The target was a DUF1059 domain-containing protein from a Deltaproteobacteria bacterium.

Target sequence: MMVKFLVSCRACQRPVMLTARISDPELAELREHLRTAHPAMRLPPSPGVEETLQYFRVEPESGLHEAA

Starting nanobody binder: QVQLVESGGGSVQAGGSLRLSCAASGRTISNYLVAWFRQAPGKERENVAVIIVSDGSTYYAESVKGRFTISRDNAKNTVYLQMNSLKPEDTAVYYCAAQDWDEGSTARLSRFKYWGQGTQVTVSS

No experiment stands behind these structures or binding outcomes; all were computed.

With isoleucine 52 to phenylalanine, glycine 56 to proline and aspartate 102 to glycine, the binder was predicted to grip the target far worse. Its Ile52 had rested against target Leu18, and the candidate had no reliable bound position. A bulky ring or rigid proline may have distorted the CDR2 loop.

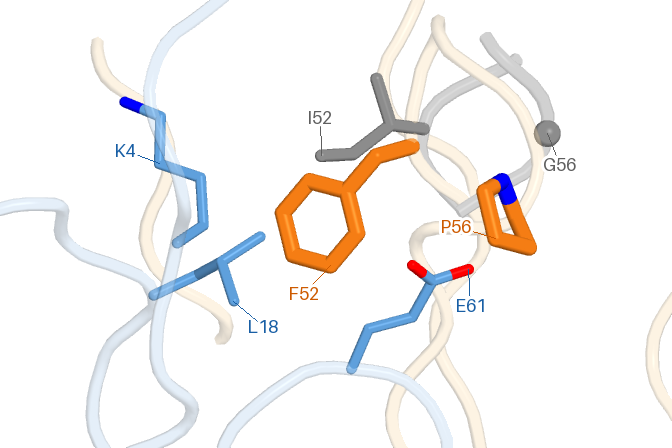
Isoleucine 52 to phenylalanine and glycine 56 to proline, overlaid on the earlier pose near target Leu18 and Glu61 (old side chains gray, new orange, target blue). In every panel, a dashed line is a polar contact in that particular model; the description keeps to bonds found in a majority of the models.

Replacing serine 57 with alanine, threonine 106 with serine and arginine 108 with lysine left the modelled hold far looser than the parent sequence's, with no convincing complex. In CDR3, Thr106 had hydrogen-bonded to target Thr19 and Glu26, and Arg108 had formed a salt bridge with target Glu29. Even conservative replacements may have upset that geometry.

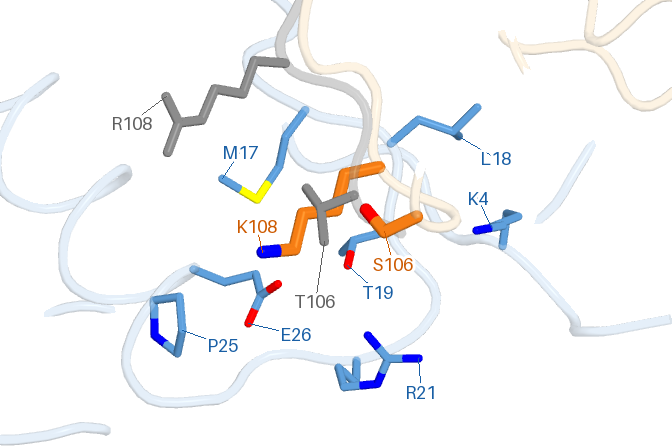
Threonine 106 to serine and arginine 108 to lysine, overlaid near target Met17, Thr19 and Glu26.

With arginine 111 to lysine alone, the binder ranked far below the parent sequence in predicted binding and could not be placed reliably. Its Arg111 had made no steady contact with the target, so contacts did not explain the loss.

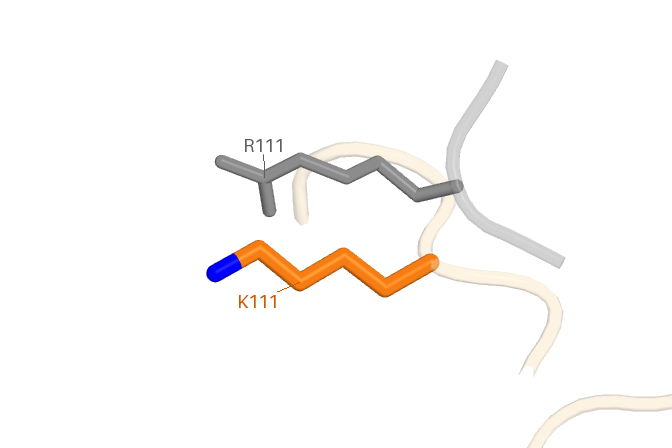
Arginine 111 to lysine, overlaid on the earlier pose, with no target residue close enough to draw.

Predicted affinity decreased sharply following aspartate 55 to glycine, glutamate 103 to glycine and glycine 104 to leucine. Binder Asp55 had touched target Met1, while Glu103 had hydrogen-bonded to target Met2 and Lys4, and Gly104 to target Arg21. No dependable pose emerged, perhaps because moving the flexible glycines reshaped the loops.

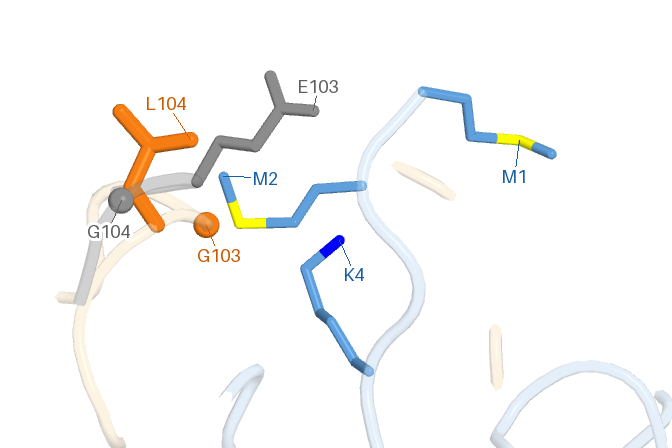
Glutamate 103 to glycine and glycine 104 to leucine, near target Met1, Met2 and Lys4.

With glycine 56 to arginine, glycine 104 to aspartate and leucine 109 to phenylalanine, the computed grip was about the same. The pose shifted and binder Phe109 additionally reached target Leu6. Positions 104 and 109 kept their backbone hydrogen bonds to target Arg21 and Val16, which may explain the tolerance. The parent sequence stayed.

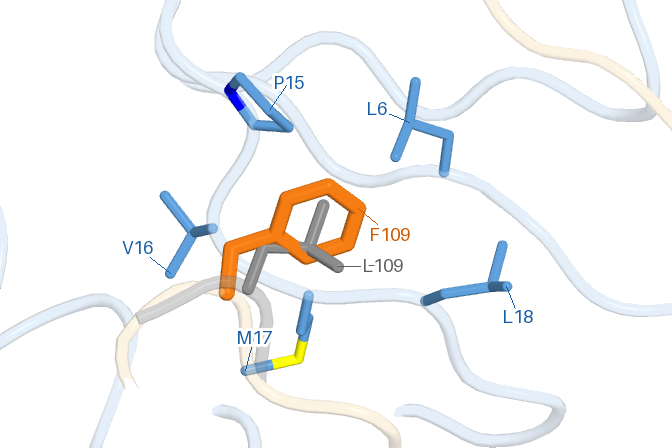
Leucine 109 to phenylalanine, near target Leu6, Pro15, Val16 and Met17.

Changing aspartate 55 to serine, serine 57 to asparagine and tyrosine 59 to phenylalanine left the predicted hold much as it was. In a shifted pose, binder Asn57 hydrogen-bonded to target Glu61, while the ring at 59 lost target Lys4 and Pro60. Gains and losses may have cancelled, and nothing was carried forward.

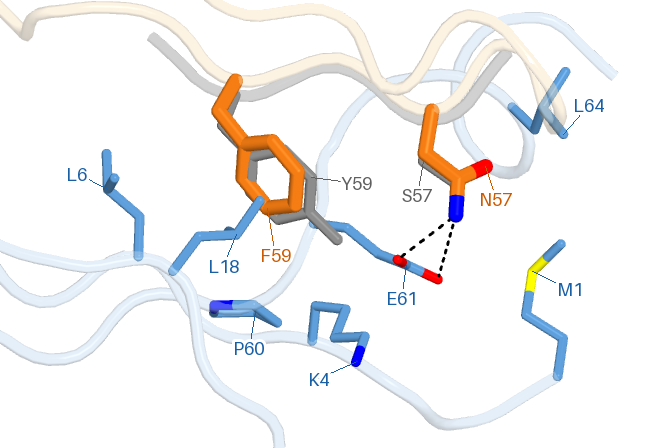
Tyrosine 59 to phenylalanine and serine 57 to asparagine, near target Leu6, Leu18 and Glu61.

With alanine 107 to glycine, the candidate was expected to rank far below the parent sequence as a binder. Its placement became uncertain, whereas Ala107 had bonded backbone to backbone with Leu18 in a target strand. Glycine can form that bond too, so added flexibility was a plausible cause.

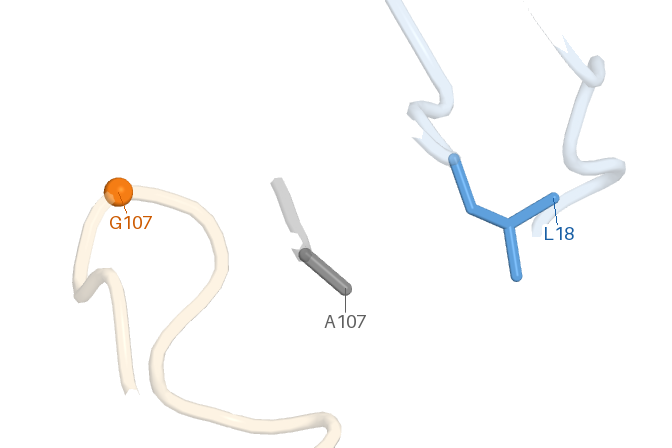
Alanine 107 to glycine, overlaid near target Leu18.

Predicted affinity increased following tryptophan 101 to tyrosine, glutamate 103 to aspartate and arginine 111 to lysine. As the pose shifted, binder Asp103 formed a salt bridge with target Lys4 and framework Ala61 met target Pro15, possibly outweighing the smaller ring's loss of target Leu18. Lys111, damaging alone, was accommodated here, still without a steady contact. This candidate became the parent sequence.

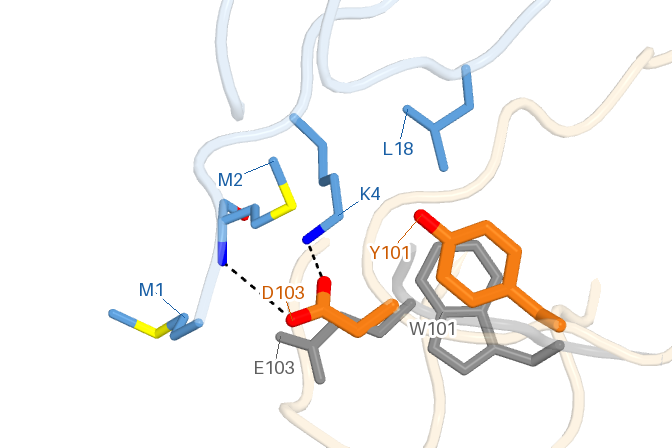
Glutamate 103 to aspartate and tryptophan 101 to tyrosine, near target Met2, Lys4 and Leu18.

With glycine 104 to alanine, the binder was predicted to grip better. Its backbone bond to target Arg21 and salt bridge to target Lys4 disappeared, but binder Asp103 and Ser105 gained backbone hydrogen bonds with that lysine. The added methyl may have favored a better-fitting loop shape, and the replacement was kept.

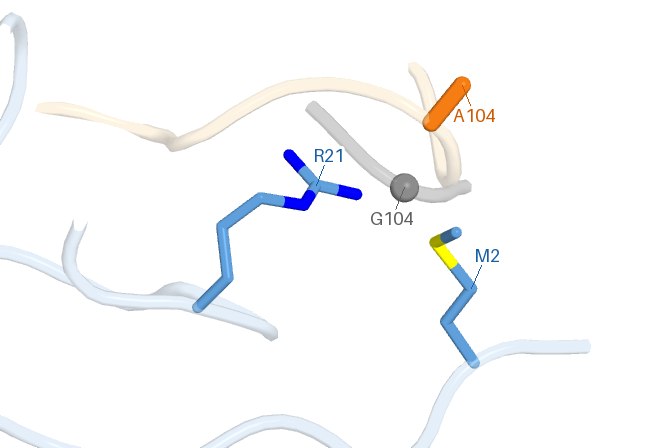
Glycine 104 to alanine, near target Met2 and Arg21.

Changing tyrosine 59 to phenylalanine, arginine 108 to lysine and serine 110 to glycine left the modelled hold far looser, with no trustworthy pose. Phenylalanine lacked the hydroxyl that binder Tyr59 had offered to the backbone of target Lys4, and the shorter lysine may have paired less well with target Glu29.

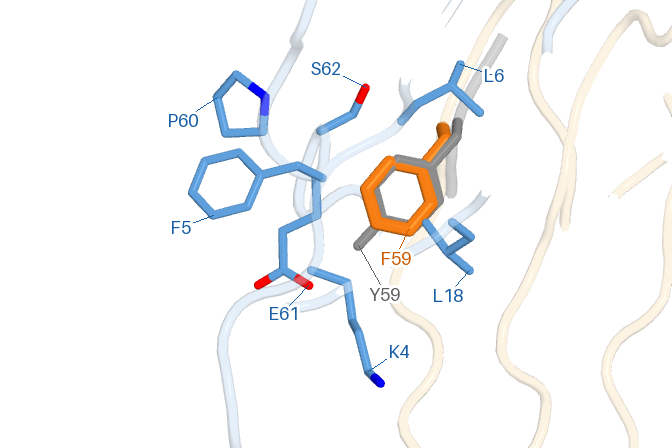
Tyrosine 59 to phenylalanine, near target Lys4, Leu6 and Leu18.

With aspartate 103 to valine, alanine 107 to asparagine and arginine 108 to tryptophan, predicted binding ranked far below the parent sequence's. No clear complex emerged. Valine could not reproduce the side-chain hydrogen bond to target Met2, and larger residues at 107 and 108 may have crowded the target strand around Leu18.

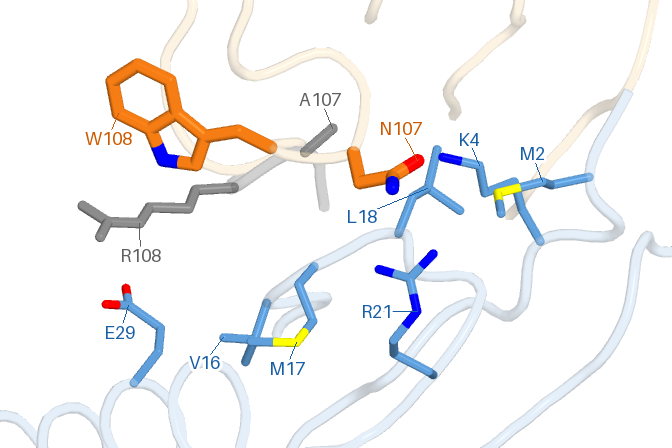
Arginine 108 to tryptophan and alanine 107 to asparagine, overlaid near target Met17, Leu18 and Glu29.

Computed affinity decreased following serine 57 to glutamate. Like the serine, the new side chain lay against target Glu61, where a negative charge may have been unwelcome. Binder Tyr59 and Ser105 lost their hydrogen bonds to target Lys4, although Asp103 regained its salt bridge.

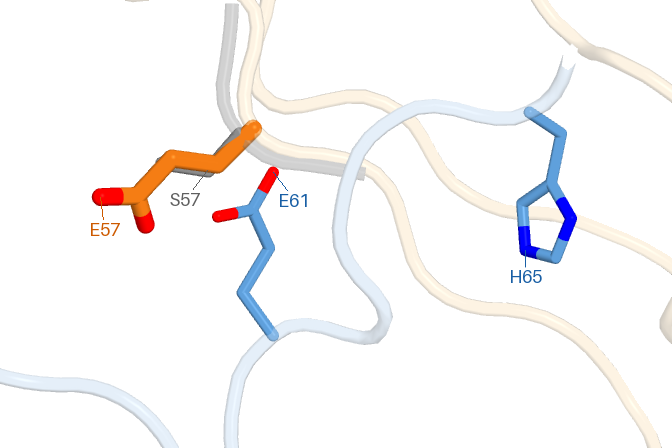
Serine 57 to glutamate, near target Glu61 and His65.

With asparagine 31 to aspartate, aspartate 103 to glutamate and serine 105 to glycine, the predicted grip was far worse. The pose shifted, binder positions 59, 103 and 105 lost hydrogen bonds to target Lys4, and binder Asp55 approached the like charge of target Glu61. Position 31 had no steady contact either way, so the CDR3 replacements seemed the likelier cause.

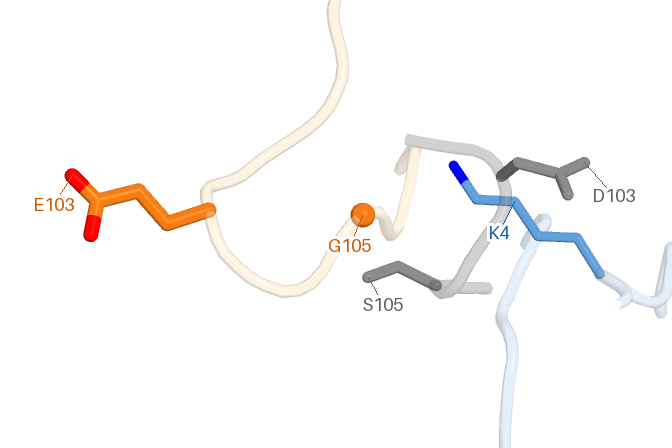
Aspartate 103 to glutamate and serine 105 to glycine near target Lys4, with the old binder overlaid on the new pose.

Changing tyrosine 59 to phenylalanine, aspartate 103 to histidine and threonine 106 to asparagine left the expected hold far looser, with the pose unresolved. The original side chains had all made hydrogen bonds, reaching target Lys4, Met2, Thr19 and Glu26 between them. Disturbing them together probably removed too much support.

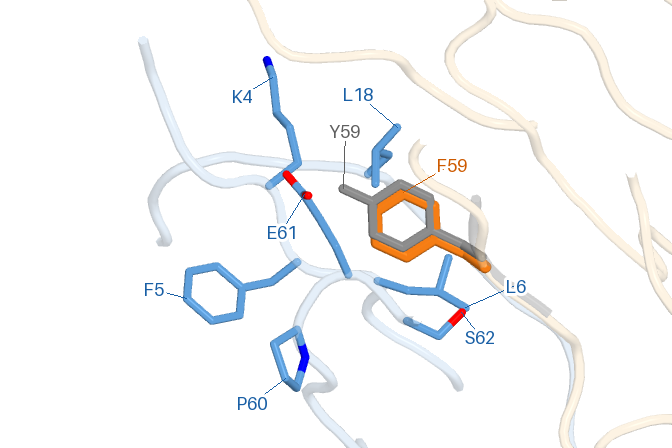
Tyrosine 59 to phenylalanine, near target Lys4, Pro60 and Glu61.

With serine 57 to glutamate, arginine 108 to isoleucine and phenylalanine 112 to leucine, the candidate ranked above the parent sequence in predicted binding. Binder Ile108 settled against target Met17, while Lys111 took over the salt bridge to target Glu29. Binder Glu57, unfavorable alone, now paired with target Lys4, perhaps offsetting repulsion from target Glu61. Leu112 of the binder made no steady contact. All three replacements were carried forward.

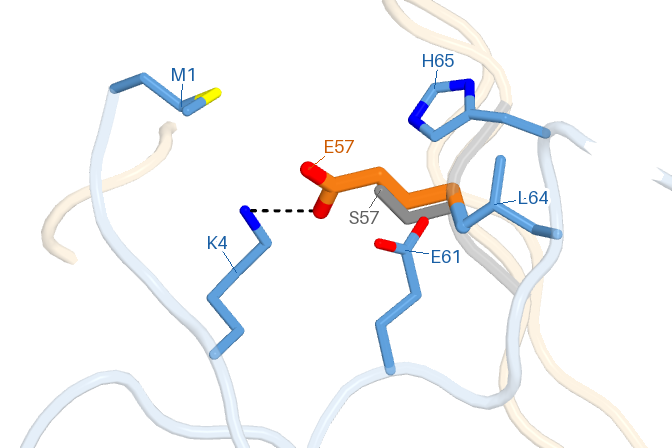
Serine 57 to glutamate, near target Lys4, Glu61 and His65.

Predicted affinity increased following glycine 56 to aspartate, tyrosine 59 to valine and aspartate 103 to glutamate. Binder Val59 met the nonpolar target residues Leu6 and Leu64, while binder Asp56 only grazed target His65 and Glu103 had no steady partner. The salt bridges to target Lys4 vanished as the pose shifted, so the gain may have come from the new overall fit. These replacements were kept.

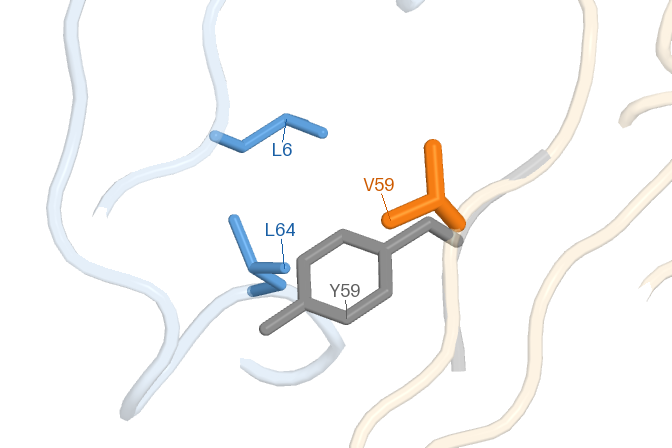
Tyrosine 59 to valine near target Leu6 and Leu64, with the old binder overlaid on the new pose.

That candidate was the best overall, with a confidently modelled interface and predicted binding far better than at the start.

Final sequence: QVQLVESGGGSVQAGGSLRLSCAASGRTISNYLVAWFRQAPGKERENVAVIIVSDDETVYAESVKGRFTISRDNAKNTVYLQMNSLKPEDTAVYYCAAQDYDEASTAILSKLKYWGQGTQVTVSS

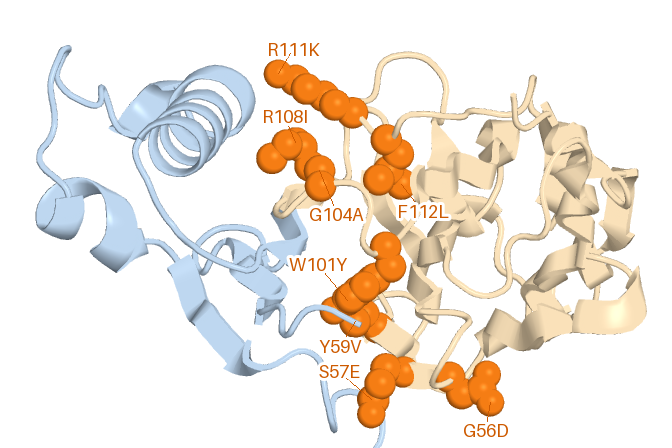
The final complex, with the target pale blue, the binder pale orange and side chains differing from the start as orange spheres.

The predictions favored a CDR3 lying along the target's strand, with binder Ala107 and Leu109 bonding to the backbone of target Leu18 and Val16, and Thr106 hydrogen-bonding to target Thr19 and Glu26. Alanine was preferred to glycine at 104, the only improvement traced to a single replacement. Nearby, binder Tyr101, Asp102 and Ala104 engaged the target's N-terminal residues, and Ser105 bonded to target Ala20 and Arg21. Nonpolar Ile108 suited target Met17 when positive Lys111 met the target helix's Glu29 and Glu32. In CDR2, the favored design combined nonpolar Ile52 and Val59 against target leucines with Glu57 hydrogen-bonding to target Leu64 and His65.

The predictions argued against glycine at 107 and, less directly, against replacing Ile52 or Thr106, which changed only in combinations. They also disfavored Glu57 and Lys111 as lone replacements, accepting each only alongside other changes.